# Design review: a minibinder for a Nocardioides alpha/beta fold hydrolase

Target, an alpha/beta fold hydrolase from Nocardioides (possibly a single domain): MTAAGPPLVERHVVRVGGGGSVHLRAVAMDGDAGGDASAVPPLVLVHQSPLSSRRFTPLLAELGSWTRALAPDTPGYGDSPPLATETTVDDLAATLWAAIDAMAAGPVRILGRATGAVLAAAMTADRPDRVRHLVLHGVPLYTAEEAQSRLRDFAPPYVPDEEGTHLQWIWQRVRGEYPWAPPELVTSFVADYLAAGPDFATAYRAMWRYNLDDALRTIGDANVRTTLLAGGRDRIGFMHERARRRITWADERVLPEATDFVAEQDPVGFSRLLREVFAEEHLSGHER

Starting binder: MIDFEGLTPAEAFEKLAEYFRENFPGADLDDLDPDAFDSPEEAFQAFYQRFYQYLFDGSGLSFEEQQEQLKQMYALYKQLKKQ

Predicted starting complex, target first:
């Protein structure tokens, strides 16, 4: 066994116009991976709100053995400043493309997780010819009634107070949303909540206002290769059946043991799964 | 409080179902099969997905009430895991 470790995960800050910037985590493809690195489209990873590209760090380290990968922080999250104007999915998608354009030319593959799946779909609908393969990991499909209910009732900004009680509140919320996560990972999630600031729900509200159905129709009409990933231990796993019924052109992969945090839970296995998904791009429906 | 010691997966399922009916009456449990689970933890995961869907699908709960429900759900998980 060679002693070569996984490629280093690099951090970049790129300009995106209007005085804005986007922070990214990235990995270069290892020269020892075999094959022509320039022929492999980079994989773009879009994180769920209110977390950040930090969630992909261990996965990025594994991906570098076979692909270049880029994980931008959505504006307003992680180390990316918020948009200067009201946050919409279309503006987030355009800003993410500007960040990807600064890093890579040519076609890409995109994986989006939860809120990030909506952003990945919006990016793909905006530029279907740039997207070789769209992977939707837990894409949320809201009815109009559900979206309006969430816009009325979901998370107001938390209020920092003199005693720091908002920190315990954030801990308790994250703890309850991720019962399976070890305390070290919960701590890392809380750091992302704090980085997003008191109004961590900004991207959620943009999502609930967005016409995802139109984006999906555009993606289907453009014949963009699409894969749905479902985790059996994902807290929003009930959305997968909705996704299967709506996104009928997509291939499906189900990971029965995968949680909301599969990229941290099993980065080796998830990287291998993604490699298998992308290797099948040349197959015309034959088994494999 | 639920004591999971010594329970079969089906017995644990029934205790969880009773707890959920008492504490989360809006959650839809009708499609859960008591015999489908290999462990109490697996049963909890299925109930948790229904609980989260309930909060997510417009339970009518205020944000503070939703926060309290998440706290209660984690406390239940801790009991199952023996704290």
């Amino acid at each position: 066994m060679t002693a070569a470790g996984p490629p280093l995960v690099e951090r970049h800050v790129v300009r995106v116009g209007g005085g804005g910037s986007v922070h990214l985590r990235a990995v270069a493809m290892d020269g020892d991976a075999g094959g022509d690195a320039s022929a492999v489209p980079p994989l773009v990873l879009v994180h769920q709100s209110p977390l950040s590209s930090r969630r992909f760090t261990p996965l990025l380290a594994e991906l570098g053995s076979w692909t270049r990968a880029l994980a931008p922080d959505t504006p307003g999250y992680g180390d990316s400043p918020p948009l200067a104007t009201e946050t919409t999915v279309d503006d987030l998608a355009a800003t993410l493309w500007a960040a990807i354009d600064a890093m890579a030319a040519g076609p890409v593959r995109i994986l989006g997780r939860a809120t990030g799946a909506v952003l990945a779909a919006a990016m793909t609908a905006d530029r279907p010819d740039r997207v070789r393969h769209l992977v939707l990991h837990g894409v949320p499909l809201y009815t109009a009634e559900e979206a309006q209910s969430r816009l009325r009732d979901f998370a107001p900004p938390y209020v920092p107070d003199e005693e720091g009680t908002h920190l315990q509140w954030i801990w308790q919320r994250v703890r309850g949303e991720y019962p399976w996560a070890p305390p070290e990972l919960v701590t890392s999630f809380v750091a992302d909540y704090l980085a997003a600031g008191p109004d961590f729900a900004t991207a959620y509200r943009a999502m609930w206002r967005y016409n995802l159905d139109d984006a999906l129709r555009t993606i289907g009409d453009a014949n963009v290769r699409t894969t749905l990933l479902a985790g059996g231990r994902d807290r929003i796993g009930f959305m997968h059946e909705r996704a299967r019924r709506r996104i009928t052109w997509a291939d499906e992969r189900v990971l029965p043991e995968a949680t909301d945090f599969v990229a941290e839970q099993d980065p080796v296995g998830f990287s291998r799964l993604l490699r298998e998904v992308f290797a099948e791009e040349h197959l015309s429906g034959h088994e494999r | 409080m639920i004591d999971f010691e010594g329970l079969t997966p089906a017995e644990a399922f029934e205790k969880l179902a009773e707890y959920f009916r008492e504490n989360f009456p809006g959650a839809d449990l009708d499609d859960l099969d008591p015999d489908a689970f290999d462990s109490p933890e697996e049963a909890f995961q299925a109930f948790y997905q229904r609980f989260y869907q309930y909060l997510f699908d417009g339970s009518g709960l205020s944000f503070e009430e939703q926060q309290e429900q998440l706290k209660q759900m984690y406390a239940l998980y801790k009991q199952l895991k023996k704290q």

All structures and binding effects described here were computed, not measured.

## Helix 2 and the target's Phe238

The first variant combined the binder edits Leu55→Val and Phe56→Gln. Both original residues hydrogen-bonded through their backbones to target Arg150, and Phe56 also lay against target Tyr142, Phe238 and Met239. The pair appeared inconsequential for predicted binding and was set aside. Val55 made no lasting contact and Gln56 only grazed Arg150, while binder Asp57 moved its salt bridge from target Arg242 to Arg150, perhaps offsetting the lost packing.

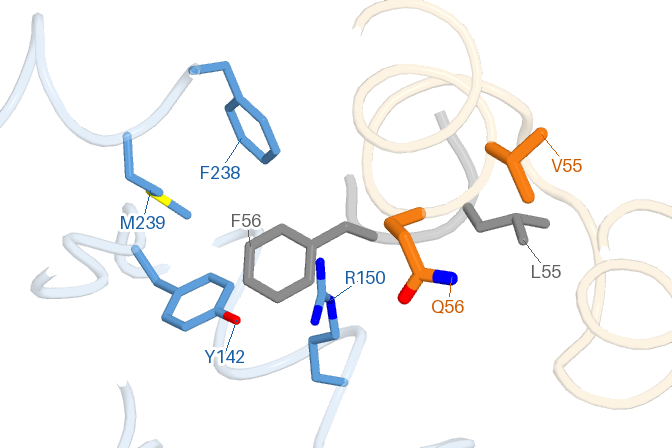
Phe56→Gln and Leu55→Val near target Tyr142, Arg150, Phe238 and Met239, with old side chains gray, new ones orange and target residues blue. Dashes in these pictures mark polar contacts in a single prediction; the discussion ignores those that don't recur across predictions.

Next came Tyr48→Glu with Gln53→Arg. Tyr48 had hydrogen-bonded to the backbone of target Gly176 and rested on Pro179, Trp180 and Arg235; Gln53 had touched target Phe238. Predicted binding was severely impaired, and no reliable complex emerged. Replacing a well-packed ring with a charge was a plausible cause, but Arg53 may have contributed.

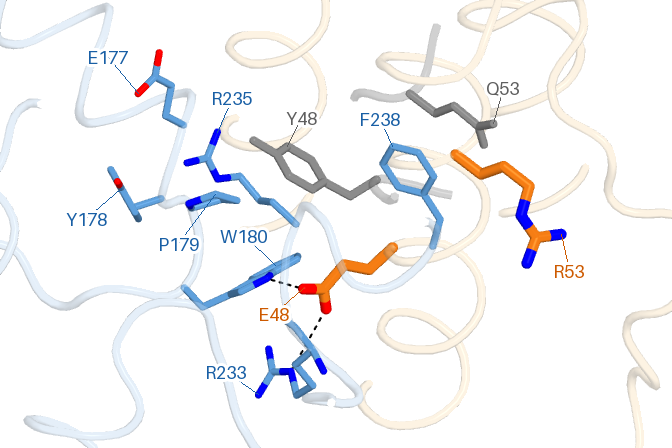
Tyr48→Glu and Gln53→Arg beside target Pro179, Trp180, Arg235 and Phe238.

Gln53→Glu changed only that neighbor of target Phe238. Relative to the working design, it scarcely altered the modelled association and was not kept. Glutamate, nearly identical in shape, packed against the same ring, suggesting that a negative charge was tolerated here.

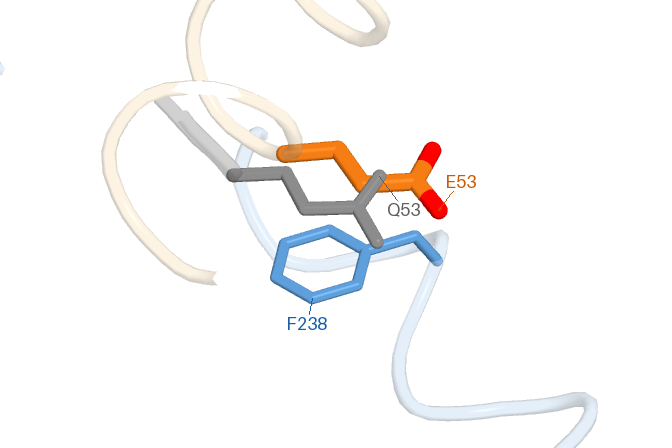
Gln53→Glu against target Phe238.

## The aromatic face of helices 2 and 3

One variant joined Tyr52→Phe, Phe63→Leu, Lys71→Arg and Tyr77→His. On the target, Tyr52 had hydrogen-bonded to Glu177 and Arg235 and packed against Ile236; Phe63 had covered Ala155, Trp169 and Arg173; Lys71 had brushed Gln172; and Tyr77 had leaned on Pro179 and Trp180. Predicted recognition deteriorated sharply, leaving the binder's placement uncertain. Phenylalanine lacks the hydroxyl needed for Tyr52's hydrogen bonds, though any of the edits could have mattered.

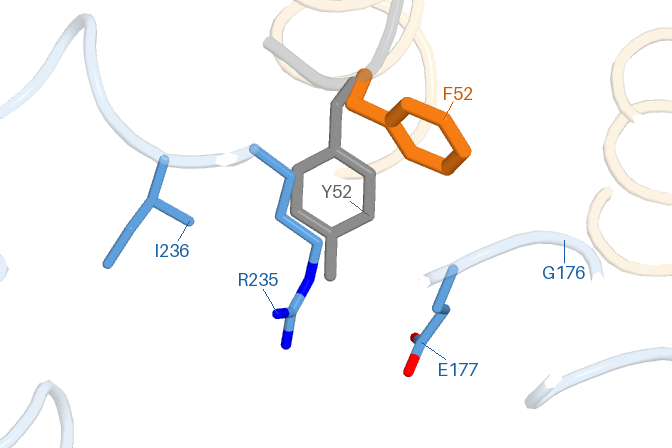
Tyr52→Phe, overlaid on the earlier pose, among target Gly176, Glu177, Arg235 and Ile236.

Leu55→Ile altered a residue that reached target Arg150 through its backbone. Afterward, predicted affinity was about the same, and the working design stood. Ile55 held no consistent contact, so the position probably contributed little.

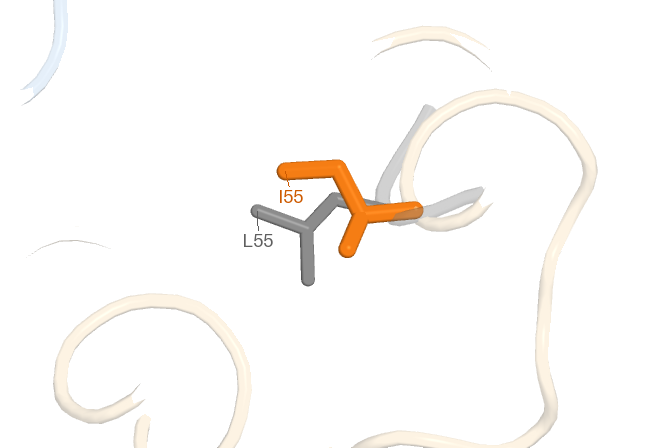
Leu55→Ile, with no target residue near enough to be drawn.

Tyr52→His and Gln53→Arg replaced the binder's partner for target Glu177 and Arg235 and its neighbor on Phe238. The pair appeared highly detrimental to predicted binding, and the model found no dependable arrangement. Histidine may have been too short to bridge the charged pair, or arginine unwelcome near the target's many arginines; neither edit was tested alone.

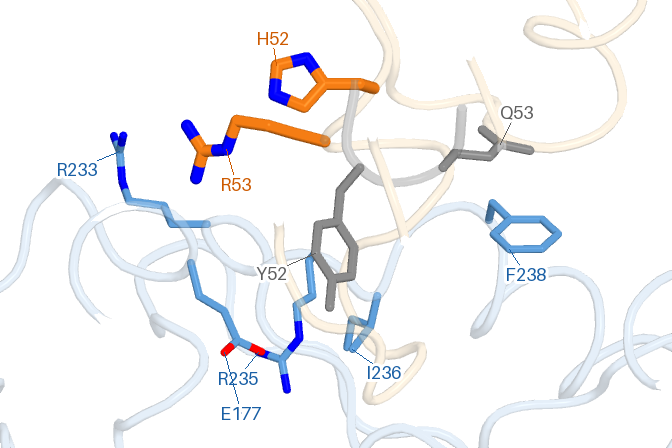
Tyr52→His and Gln53→Arg near target Glu177, Arg235, Ile236 and Phe238.

Phe63→Leu and Tyr74→Leu removed two rings from helix 3, the first lying on target Ala155, Trp169 and Arg173, the second on Arg175 and Pro179. Computed binding was badly impaired, with no well-defined docking. The smaller leucines may have surrendered packing at both sites without adding polar interactions.

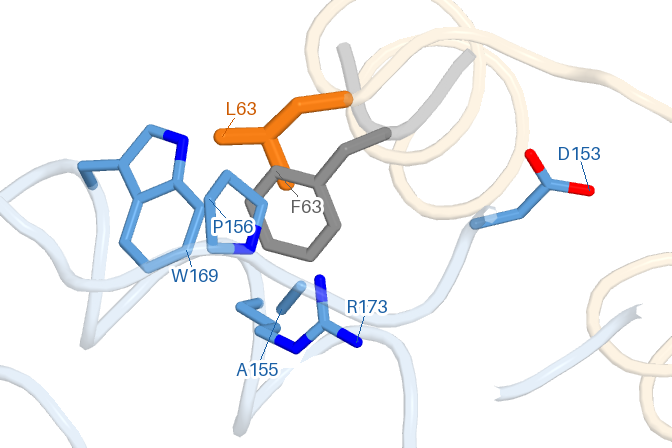
Phe63→Leu beside target Ala155, Trp169 and Arg173.

Leu55→Tyr put a ring at the backbone contact with target Arg150. It left the predicted association essentially unchanged and was not adopted. Tyr55 only skimmed Arg150, and binder Phe56 lost its hydrogen bond there. Extra bulk seemed to find little to grip.

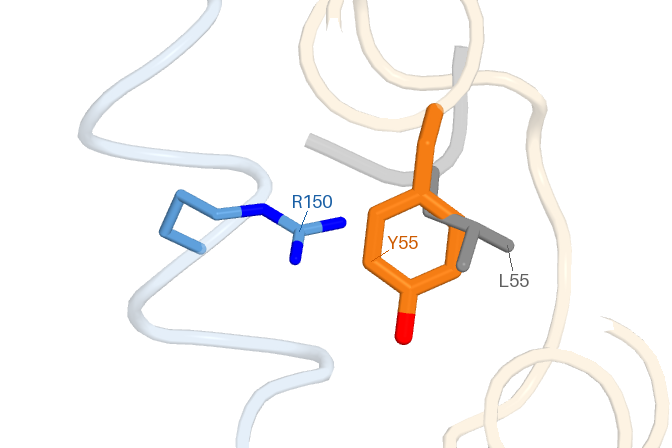
Leu55→Tyr near target Arg150.

Tyr48→Val accompanied Leu70→Phe. Tyr48 had spanned target Gly176, Pro179, Trp180 and Arg235, while Leu70 had sat on Gly176. Modelled recognition deteriorated, and the variant was dropped. Val48 reached only Trp180; Phe70 spread over Arg173, Gly176 and Glu177; and binder Tyr52 lost both hydrogen bonds. The cost could have come from the missing tyrosine, from crowding by Phe70, or both.

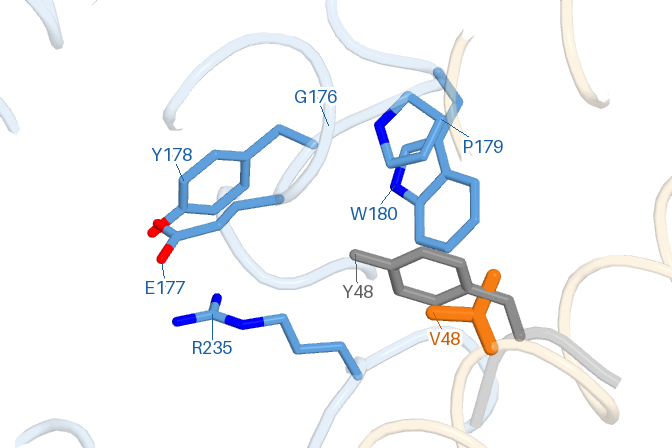
Tyr48→Val beside target Gly176, Pro179, Trp180 and Arg235.

## Around the target's Arg173 and Trp180

Gln45→Met was paired with Phe63→Asp. Gln45 had packed on target Trp180 and Arg233, hydrogen-bonding to the latter, and Phe63 had contacted Ala155, Trp169 and Arg173. Predicted affinity was higher, and this became the working design. Met45 retained the packing without the hydrogen bond. Asp63 formed a salt bridge to Arg173 and a hydrogen bond to the Ala155 backbone, and binder Tyr74 gained a hydrogen bond to target Arg175. Methionine plausibly suited the tryptophan surface and aspartate the positive charge, but their contributions could not be separated.

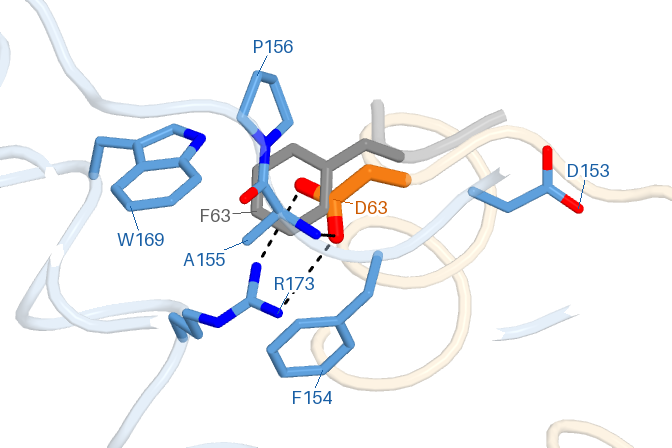
Phe63→Asp among target Phe154, Ala155, Pro156, Trp169 and Arg173.

Tyr74→Met replaced the ring that now hydrogen-bonded to target Arg175 and packed on it and Pro179. The edit appeared detrimental to computed binding, so tyrosine stayed. Methionine touched both residues but lost the hydrogen bond, and binder Gln67 lost its hold on target Trp169. Together with the leucine variant, this suggested that hydrophobicity alone was insufficient here.

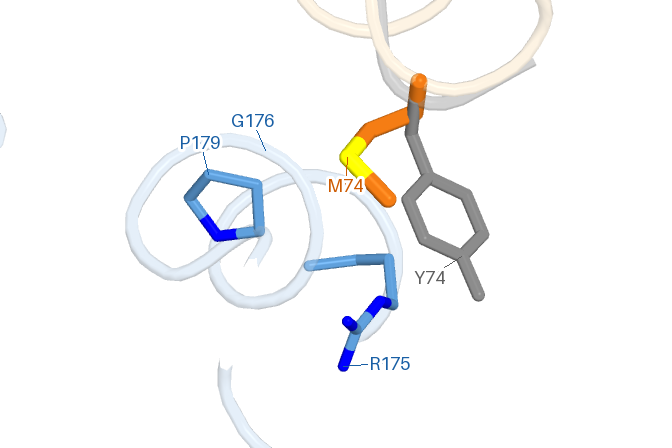
Tyr74→Met beside target Arg175, Gly176 and Pro179.

Phe44→Trp, Gln49→Ala, Gly58→Ile and Gln67→Phe followed together. On the target, Phe44 had rested on Pro179 and Trp180, Gln49 had hydrogen-bonded to the Gly232 and Asp234 backbones, Gly58 had brushed Ser149, and Gln67 had hydrogen-bonded to Trp169 and Arg173. Predicted binding was greatly impaired. Trp44 preserved its packing, but Ala49 made only glancing contacts, Ile58 nothing steady, and Phe67 packed on Arg173 alone. Losing both glutamines' hydrogen bonds was a likely, though unisolated, cause.

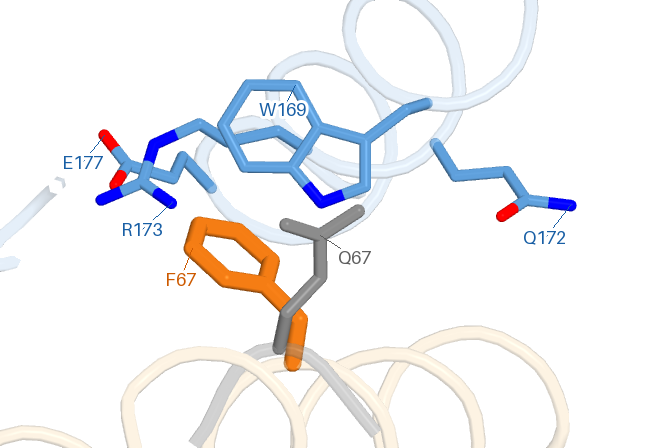
Phe in place of Gln67 near target Trp169, Gln172, Arg173 and Glu177.

Tyr77→Ile changed another ring lying on target Pro179 and Trp180. It weakened the modelled association and was discarded. Isoleucine touched the same residues, but binder Lys81 came near the like-charged target Arg175, and Gln67 lost its hydrogen bond to Arg173. A flat ring may have fitted better than a branched chain, although the local contacts did not settle this.

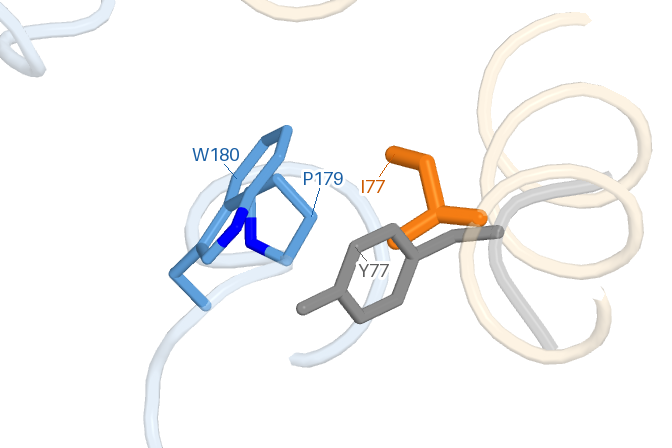
Tyr77→Ile against target Pro179 and Trp180.

## The rim at the target's Arg233, Glu146 and Ala155

Glu42→Asp shortened an acid that had only just reached target Arg233. Predicted recognition improved, and the edit was carried forward. Asp42 formed a salt bridge with Arg233, and binder Tyr48 gained a hydrogen bond to the target Glu177 backbone, although Asp63's salt bridge and Tyr74's hydrogen bond disappeared. The shorter chain probably positioned its carboxylate better.

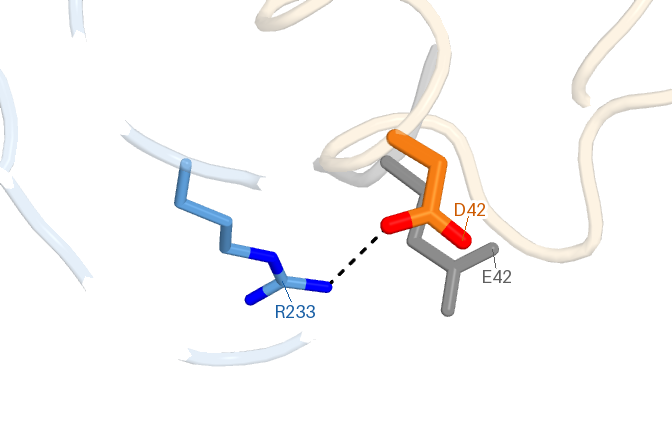
Glu42→Asp beside target Arg233.

Another variant combined Gln53→Glu, Leu55→Val, Phe56→Gln and Asp57→Thr. In the working design, Gln53 touched target Phe238 and Arg150, Leu55 had no regular partner, Phe56 contacted Ser149, Arg150 and Phe154, and Asp57 lay against the like-charged Glu146. Expected affinity was higher, and all four edits were kept. Glu53, Gln56 and Thr57 gathered on Phe238, Gln56 hydrogen-bonded to target Tyr142, and Val55's backbone bonded to Arg150. Neutral Thr57 also packed on Glu146, plausibly relieving repulsion. The other three edits had made little difference earlier, but in a different background, so threonine could not take sole credit.

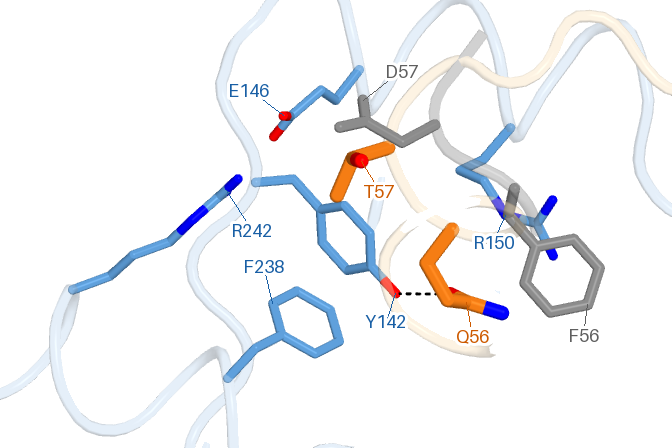
Phe56→Gln and Asp57→Thr, with the old binder overlaid on the new pose, near target Tyr142, Glu146, Arg150, Phe238 and Arg242.

Phe44→Leu, Tyr52→Trp, Ser62→Thr and Asp63→Pro were made together. Phe44 had packed on target Pro179 and Trp180, Tyr52 had bridged Glu177 and Arg235, Ser62 had grazed Asp153, and Asp63 had bonded to Ala155 and, once again, Arg173. The set appeared detrimental to predicted binding and was not retained. Leu44 lost Pro179, Thr62 made no stable contact, and Trp52 and Pro63 still packed but lacked their predecessors' polar bonds, whose loss may explain the decline.

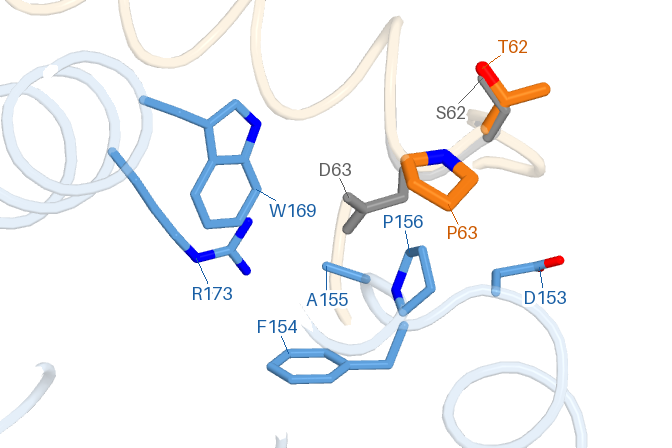
Asp63→Pro and Ser62→Thr near target Asp153, Ala155, Pro156 and Arg173.

## What the target favored

The best design carried Glu42→Asp, Gln45→Met, Gln53→Glu, Leu55→Val, Phe56→Gln, Asp57→Thr and Phe63→Asp. It was predicted to bind far better than the starting binder, through a confidently modelled interface.

Final binder: MIDFEGLTPAEAFEKLAEYFRENFPGADLDDLDPDAFDSPEDAFMAFYQRFYEYVQTGSGLSDEEQQEQLKQMYALYKQLKKQ

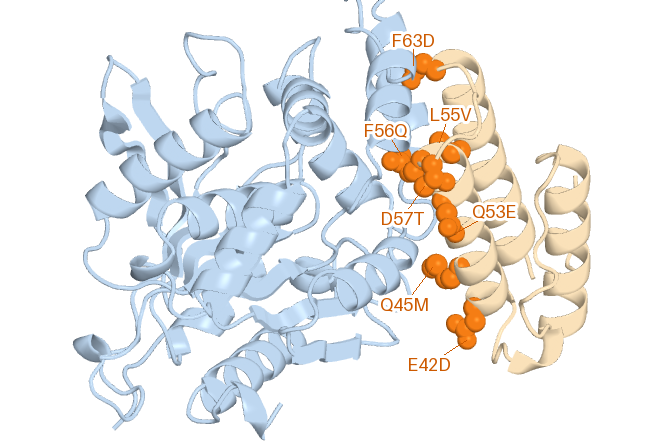
The final complex, with the target pale blue, the binder pale orange and side chains that differ from the start shown as orange spheres.

The predictions favored an aromatic center: binder Phe44, Tyr48, Tyr74 and Tyr77 around target Pro179 and Trp180, with Met45 alongside and Tyr52 bridging Glu177 and Arg235. Single edits supported the tyrosines at 74 and 77; evidence for the other rings came from combined edits. Binder Gln49 and Gln67 supplied hydrogen bonds to the target's Gly232 and Asp234 backbones and to Trp169 and Arg173, respectively.

At the rim, the models preferred short acids facing target arginines, Asp42 at Arg233 and Asp63 at Arg173, and the best design placed neutral, polar Gln56 and Thr57 near target Tyr142 and Glu146. Position 55 tolerated varied side chains, and 53 accepted glutamine or glutamate. The predictions argued against replacing the central tyrosines or stripping the glutamines' hydrogen bonds and, more tentatively, against arginine at 53, leucine or proline at 63, or an acid beside target Glu146.